# Antibody variants against argininosuccinate lyase

Target, argininosuccinate lyase from an Ignavibacteria bacterium (possibly a single domain): MKKAFYLAVFAVLFFAASQEVSAQAAQDFTLVNQTGVSIYQLHVSPSDTKMWGDDVLASGVLNSGTQTGIVFSPANEVCLYDIKVTDKDGSSLYWTGVDLCKYAEITLYYDFDKAEGTATFK

Starting antibody Fv (heavy chain H: and light chain L:, each numbered sequentially): VH: EVQLVESGGGLVQPGRSLRLSCAASGFSGFGNPMHWARQVPGKGLEWVSGIINSGADKEYADSVKGRFAMSRDNAKNSLYLEMNSLRTEDTALYYCAKALPSELYPGYYYMAVWGQGTTVTVSS VL: DIQMTQSPSSLSASVGDRVTITCRASQSVESSLSWYQQKPGKAPKLLINSASTLQSGVPPWFSGSGSGTDFTLTISSLQPEDFATYYCQQSLKYPWTFGQGTKVEIK

Structure prediction before any mutation:
């Protein structure tokens, strides 16, 4: 069994680290929240695990209409991930088997009348 | 904070129908599976039925299958239970509950938020 | 259907006692097991989900353990507000099923 390295949102402080270019993992992606719901937890775990890892937002909130970068460090060769987003009340949407080696931008939508989440992958 | 309020209970004769409602308030987020449970006074809890977010998949306890029909209206944040061909053994306090997913295990759910219940009495 | 059997059906205990309630499933429910507290005239209150995950706002003297078929709710130091009936529930397979309940009374 292989654990992916956890996802962390690194606030890249470009001023102090200008001497070295950080390696960008193939799995790095931007998550765009267009659901109309603030996201309080984000979990991104390899599809072959049976448990969710840690919340990669920690104490942060991803408000609707905003986005965040998700950085894998160090890079690894796992491409298939499951993604879960959780609101303030503990309700969640999730997607399984997302190929993060292929897609670099995921935009999330939510239809309040149908109570259904959808996503676009680019 | 989500709150659930059941209504529509009452006294009815066997063979008649009743419609229970559950109004959810205080939510501004994603939808969740919803459930009905019941409790005969002085007895334990019994799960009655469950419905997923879209309303497409529904499950019922064997004791009510074919007689009870569940539906939801997400625009009104409401859950309904149509109770047909009522029997005396359907007499109970009926609870509505909101399920939440496990933070640890994908696919697991649990009944996290409960209403205070509405009483159904089926008697001649 | 998966039957859930609680032991004991009732018990008497004093404030400060360690109380242990067990729940046995007729077949494996993995870790999809919840514990509820119910006081007279009130709705059930969720204490523990996923066998061992303590709900927010639940006192730290409650804990849950187990997986598969055997589960335990422990009250490490019983408080006056903990006199209630406790139910386990499996939510792995439909129909979801509750244990018959364990009534905890003051001695």
């Amino acid at each position: 069994m292989k654990k992916a390295f956890y996802l962390a949102v690194f606030a890249v402080l470009f001023f102090a680290a200008s001497q070295e270019v950080s390696a960008q993992a193939a799995q790095d992606f931007t998550l765009v929240n267009q659901t109309g719901v603030s996201i309080y937890q984000l979990h991104v775990s390899p599809s072959d695990t049976k448990m969710w890892g840690d919340d990669v937002l920690a104490s942060g909130v991803l408000n609707s209409g905003t986005q965040t970068g998700i950085v894998f460090s160090p890079a690894n060769e796992v491409c298939l991930y499951d993604i879960k987003v959780t609101d303030k009340d503990g309700s969640s949407l999730y997607w399984t088997g997302v190929d993060l080696c292929k897609y670099a931008e995921i935009t999330l939508y939510y239809d309040f009348d149908k109570a259904e989440g959808t996503a676009t992958f680019k | 904070e989500v709150q659930l309020v059941e209504s529509g209970g009452g006294l009815v004769q066997p063979g008649r129908s009743l419609r229970l409602s559950c109004a959810a308030s205080g939510f501004s987020g994603f939808g969740n599976p919803m459930h009905w449970a019941r409790q005969v006074p002085g007895k334990g809890l019994e799960w009655v039925s469950g419905i997923i977010n879209s309303g497409a998949d529904k499950e019922y306890a064997d004791s009510v299958k074919g007689r009870f029909a569940m539906s939801r209206d997400n625009a009104k944040n409401s859950l309904y239970l149509e109770m047909n061909s009522l029997r005396t053994e359907d007499t109970a306090l009926y609870y509505c509950a909101k399920a939440l997913p496990s933070e640890l295990y994908p696919g697991y759910y649990y009944m996290a938020v409960w209403g205070q219940g509405t009483t159904v009495t089926v008697s001649s | 259907d998966i039957q859930m059997t609680q032991s004991p059906s009732s018990l008497s205990a004093s404030v400060g006692d360690r109380v242990t309630i067990t729940c046995r499933a007729s077949q494996s429910v993995e870790s999809s097991l919840s514990w509820y507290q119910q006081k007279p005239g009130k709705a059930p209150k969720l204490l523990i989900n996923s066998a061992s995950t303590l709900q927010s706002g639940v006192p730290p003297w409650f804990s849950g353990s187990g997986s598969g078929t055997d589960f335990t709710l422990t009250i490490s130091s019983l408080q006056p507000e903990d006199f209630a009936t406790y139910y386990c529930q499996q939510s792995l397979k439909y129909p979801w099923t509750f244990g018959q309940g364990t009534k905890v009374e003051i001695k």

All structures and outcomes here come from computed predictions, not from measurements of binding.

## The heavy-chain loops and their target contacts

The first variant was H:F27W + H:L104A. In CDR-H1, H:Phe27 only grazed target Asp89, while in CDR-H3, H:Leu104 formed a backbone hydrogen bond with target Trp52. When these swaps were applied, predicted contact with the target weakened sharply. The variant could not be placed reliably, so whether the added bulk or the shortened side chain mattered remained unknown.

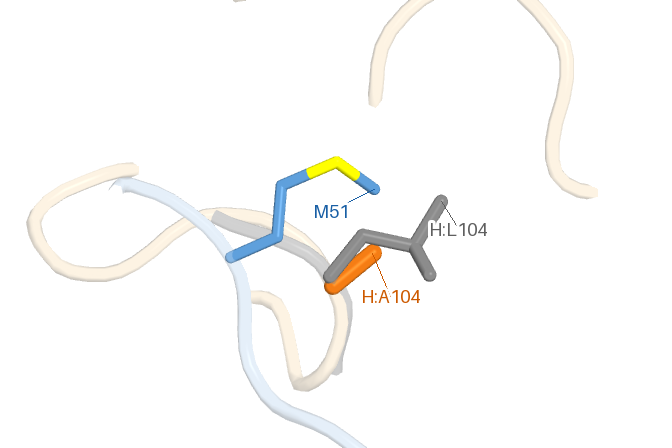
H:L104A near target Met51, overlaid on the earlier pose, with the old side chain gray, the new one orange and target residues blue. In every panel, a dashed line is a polar contact in that particular model; some don't hold up in repeat predictions, and the text doesn't count them.

Next came H:F30W + H:L100T. H:Phe30 of CDR-H1 nestled among target Thr35, Val37, Val85, Asp87, Ser91, Ser92, Leu93 and Tyr110, and its backbone bonded to Asp87. H:Leu100 of CDR-H3 rested against target Gly90. Due to this pair, the modelled interaction was severely undermined. No dependable pose emerged; tryptophan may have fitted poorly in a site that suited a plain phenyl ring.

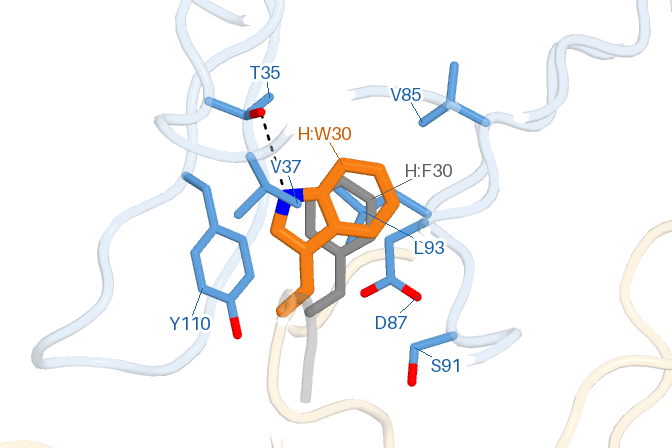
H:F30W with target Thr35, Val37, Val85, Asp87, Ser91, Leu93 and Tyr110.

H:L100M + H:L104F replaced the leucines beside target Gly90 and Trp52. Owing to these swaps, the predicted complex weakened greatly. Both positions stayed hydrophobic, so preserving that property was apparently not enough, but no trustworthy structure was available to show why.

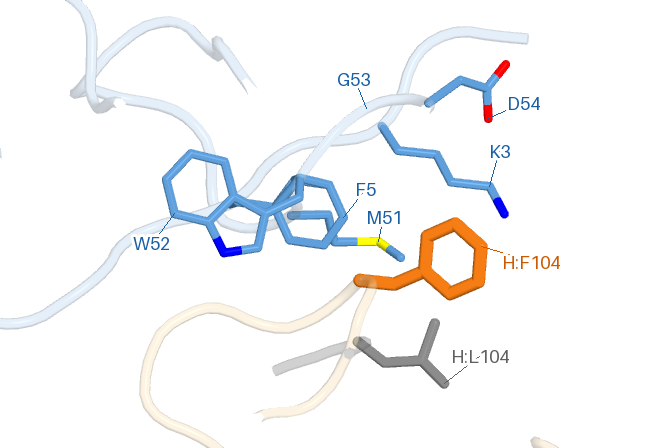
H:L104F with target residues including Met51, Trp52, Gly53 and Asp54.

H:F30R + H:S54D put charges in place of the enclosed phenyl ring and of H:Ser54, a CDR-H2 residue that brushed target Lys114 and Glu116. According to the structural model, the pair greatly decreased binding. The pose was uncertain. Burying arginine among target valines and a leucine would probably be costly, although the aspartate could also have contributed.

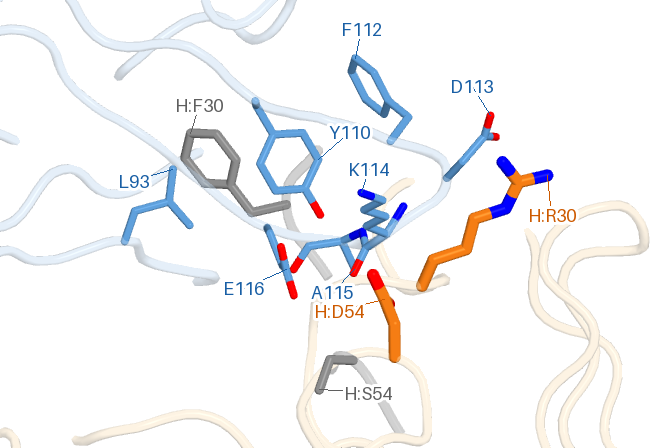
H:F30R + H:S54D overlaid on the earlier pose, near target Leu93, Tyr110 and Phe112 through Glu116.

H:L104I + H:Y105S altered neighbors in CDR-H3: the leucine bonded to target Trp52 through its backbone, and the tyrosine lay against target Met51. This form of the binder was predicted to grip the target far less tightly. It had no reliable pose, though serine may have removed useful packing, and branched isoleucine may have shifted the backbone.

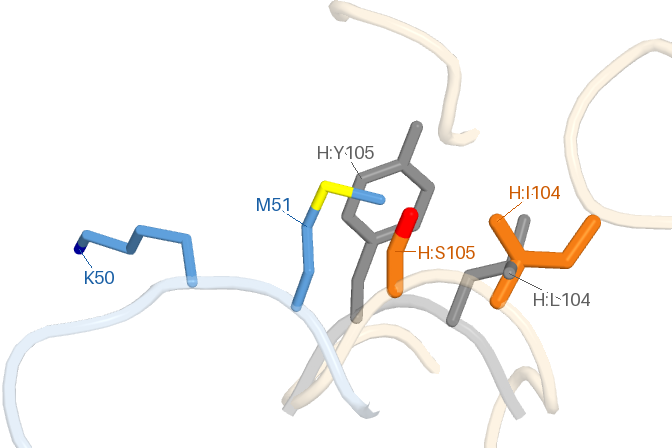
H:L104I + H:Y105S beside target Lys50 and Met51.

H:G29M + H:F30M changed the phenylalanine along with H:Gly29, which lightly touched target Val37, Asp87, Tyr110 and Phe112. When both methionines were introduced, predicted contact weakened drastically. Again the binding geometry was unresolved. A flexible side chain may have been a poor substitute for a flat ring, or the loop may have needed glycine's freedom.

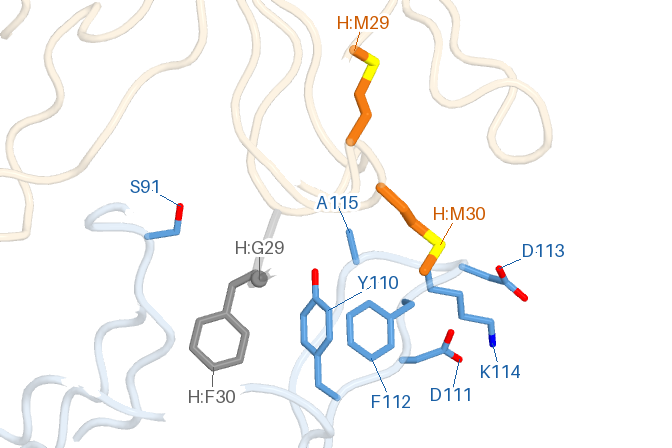
H:G29M + H:F30M overlaid on the earlier pose, near target Ser91 and Tyr110 through Ala115.

## The surface around target Tyr110 and Ala115

H:G31L + H:N53E involved a CDR-H1 glycine whose backbone bonded to target Tyr110 and a CDR-H2 asparagine that lay against target Ala115. Due to these swaps, the predicted interaction was reinforced, and the variant became the best design so far.

H:Leu31 kept the backbone bond and added packing against Ala115, which H:Glu53 now only skimmed. H:Asn32 lost its packing against target Ser91, and framework residue H:Asn74 lost its own against Ala115. Covering a nonpolar patch with leucine plausibly outweighed these losses, although the two swaps were not tested separately. Both were carried forward.

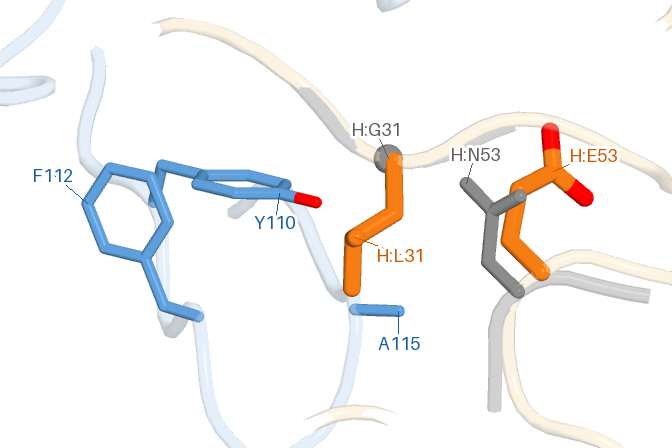
H:G31L + H:N53E with target Tyr110, Phe112 and Ala115.

H:F30Y + H:P106L followed. H:Phe30 still filled its pocket, its backbone now bonded to target Ser91 as well as Asp87, and H:Pro106 of CDR-H3 sat against target Met51 and Trp52. Owing to the pair, the modelled complex weakened severely. No credible pose was found. The pocket may have lacked room for tyrosine's hydroxyl, but the effect of the leucine could not be separated.

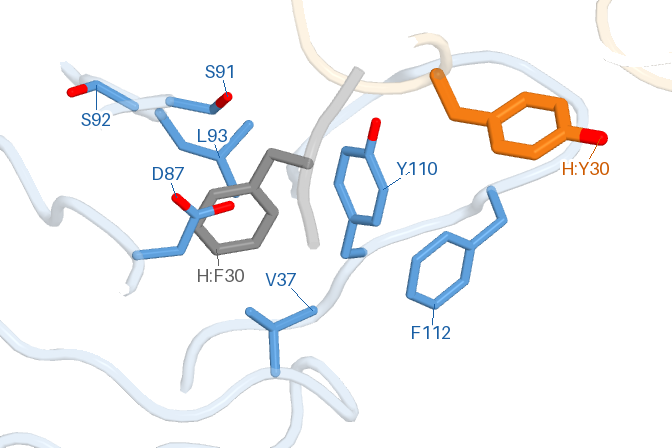
H:F30Y overlaid on the earlier pose, with target Val37, Asp87, Ser91, Ser92, Leu93, Tyr110 and Phe112.

## CDR-H3 and neighboring CDR-H2

H:P101L + H:P106K removed two CDR-H3 prolines, the first just reaching target Gly90 and Ser92, the second lying on Met51 and Trp52. According to the structural model, this decreased binding.

Neither new residue held a consistent contact. The backbone bonds from H:Phe30 to target Ser91, H:Ser102 to Lys84 and H:Leu104 to Trp52 disappeared. Meanwhile, H:Leu31 gained packing on target Phe112, H:Tyr105 gained packing on Lys50, and the backbone of H:Glu103 bonded to Lys84. Since proline restricts the backbone, losing both probably let the loop rearrange.

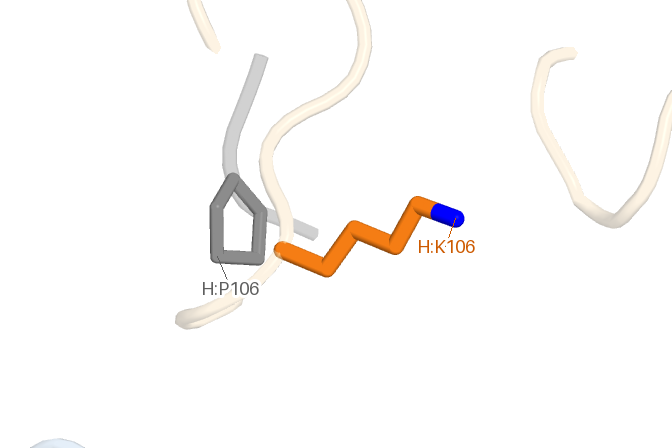
H:P106K, with the earlier binder overlaid on the new pose and no target residues drawn.

H:E53V + H:S54Y changed CDR-H2, where the glutamate grazed target Ala115 and the serine grazed Lys114 and Ala115. This form was expected to grip the target much less tightly. Its placement was unreliable, and such light original contacts did not explain so large a loss.

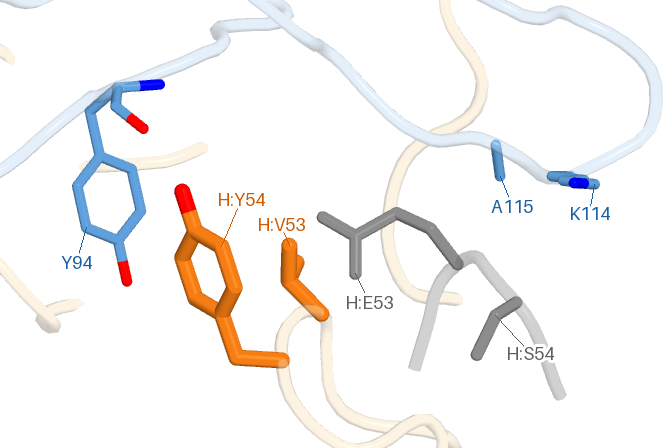
H:E53V + H:S54Y overlaid on the earlier pose, near target Tyr94, Lys114 and Ala115.

H:L104K + H:P106K replaced the leucine whose backbone bonded to target Trp52 and the proline lying against Met51 and Trp52. When both lysines were introduced, predicted contact strengthened. This variant became the best design so far, and both swaps were carried forward.

H:Lys104 kept the backbone bond and added packing against target Met51. H:Lys106 formed a salt bridge with target Asp82 and hydrogen bonds to Ser45, Thr49 and the backbones of Pro46 and Thr49. It also packed along Thr49 through Trp52 and against Asp82, and paired backbone to backbone with Lys50.

Lysine seemed to suit this site because its long carbon chain could lie along the target loop while its charged tip reached a cluster of oxygen atoms. Yet the same swap had made no lasting contact alongside H:P101L, suggesting that it needed support from H:Pro101, H:Lys104 or both.

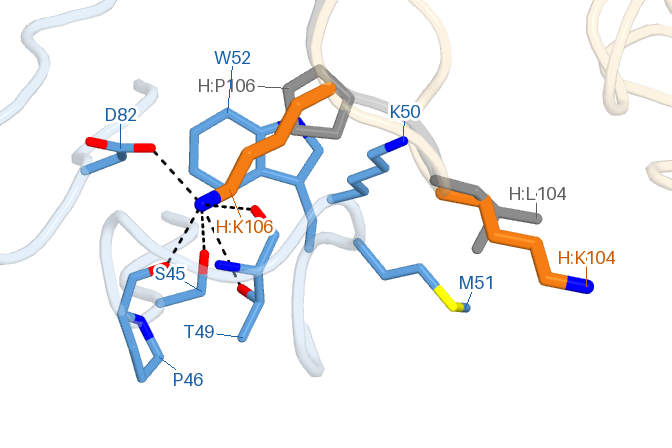
H:L104K + H:P106K with target Ser45, Pro46, Thr49, Lys50, Met51, Trp52 and Asp82.

## CDR-H1 and the CDR-H3 tip

H:G26V + H:K106S exchanged a CDR-H1 glycine at the edge of target Asp89 and the lysine that reached Asp82. Due to these swaps, the modelled interaction was badly undermined. H:Val26 made no persistent contact. H:Ser106 kept the backbone bond to target Lys50 and packed against Lys50 and Trp52, but appeared too short to replace lysine's polar network.

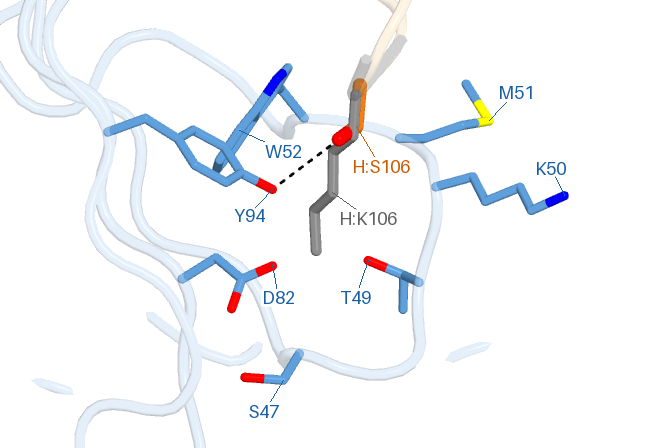
H:K106S with target Ser47, Thr49 through Trp52, Asp82 and Tyr94.

H:G26L + H:K106N replaced the same two residues, beside target Asp89 and Asp82 respectively. Owing to this pair, the predicted complex weakened greatly. H:Leu26 found no stable partner. H:Asn106 retained the Lys50 backbone bond and Trp52 packing and hydrogen-bonded to Asp82, but a neutral amide could not form a salt bridge. Both of these variants also lost H:Gly26, which may have added to the cost.

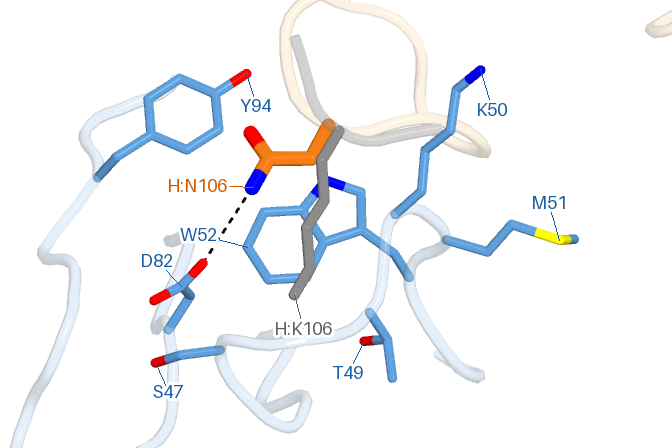
H:K106N with target Ser47, Thr49 through Trp52, Asp82 and Tyr94.

H:F30Y + H:L31G changed the pocket-filling phenylalanine and the adjacent leucine, which by now packed against target Phe112 and Ala115 while bonding to Tyr110 through its backbone. According to the structural model, binding decreased steeply.

H:Tyr30 packed against only target Leu93 and Tyr110, and H:Gly31 had no regular contact; a new hydrogen bond from H:Lys98 to target Ser91 did not compensate. Because glycine had bonded to Tyr110 in the starting design, the tyrosine was the likelier cause of the loop's displacement.

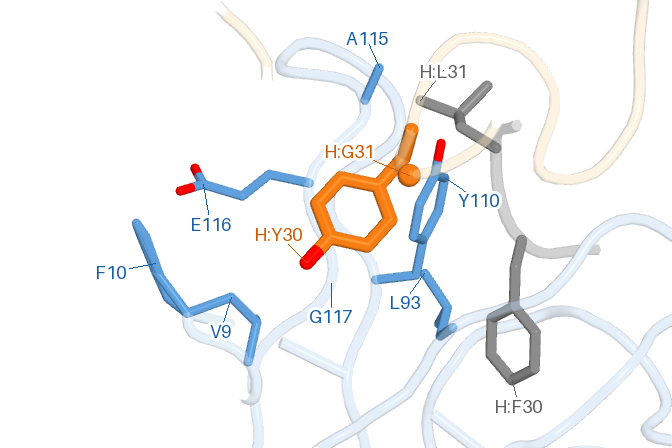
H:F30Y + H:L31G, with the earlier binder overlaid on the new pose, near target residues including Leu93, Tyr110 and Ala115.

H:S28T + H:K106H altered a CDR-H1 serine that skimmed target Val37 and Asp89, together with the salt-bridging lysine. This form was predicted to grip the target less tightly. H:Thr28 made the same light contacts. H:His106 hydrogen-bonded to target Ser45 and Asp82 and kept the Lys50 backbone bond and most of the packing, but lost the salt bridge and the contacts with Pro46 and Thr49. This partial imitation of lysine may explain why the decline was milder than in the serine and asparagine variants.

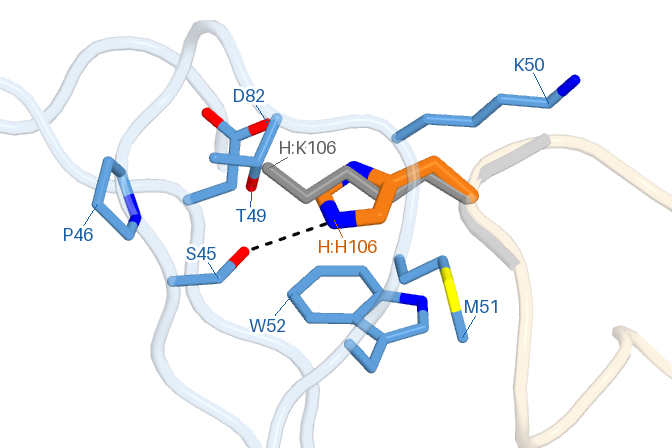
H:K106H with target Ser45, Pro46, Thr49 through Trp52 and Asp82.

## The whole interface

The best design overall carried H:G31L + H:N53E + H:L104K + H:P106K. It had a confidently modelled interface and was predicted to bind far better than the start.

Its sequence: VH: EVQLVESGGGLVQPGRSLRLSCAASGFSGFLNPMHWARQVPGKGLEWVSGIIESGADKEYADSVKGRFAMSRDNAKNSLYLEMNSLRTEDTALYYCAKALPSEKYKGYYYMAVWGQGTTVTVSS VL: DIQMTQSPSSLSASVGDRVTITCRASQSVESSLSWYQQKPGKAPKLLINSASTLQSGVPPWFSGSGSGTDFTLTISSLQPEDFATYYCQQSLKYPWTFGQGTKVEIK

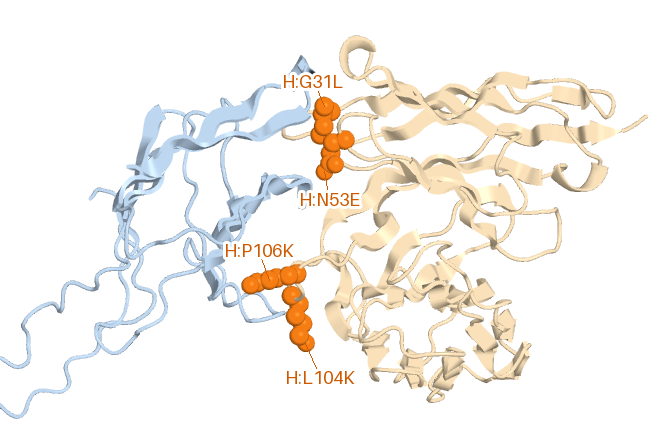
The final complex, with the target pale blue, the binder pale orange and side chains that differ from the start as orange spheres.

The predictions favored two heavy-chain anchors. In CDR-H1, H:Phe30 supplied a plain aromatic ring for the pocket around target Val37, Val85, Leu93 and Tyr110, while hydrophobic H:Leu31 covered Phe112 and Ala115. In CDR-H3, H:Lys106 supplied a long, positively charged side chain for target Asp82, Ser45 and Thr49. Beside it, H:Lys104 and H:Tyr105 offered packing surface to target Met51, and backbone bonds held Lys50, Trp52 and Lys84.

The predictions disfavored larger, polar or flexible replacements for H:Phe30, and shorter or neutral replacements for H:Lys106. They also argued for keeping H:Gly26 and H:Pro101, which may shape their loops, and against bulky additions at H:Ser54. Because every swap was tested with a partner, these preferences remain inferences, best supported at H:Phe30 and H:Lys106.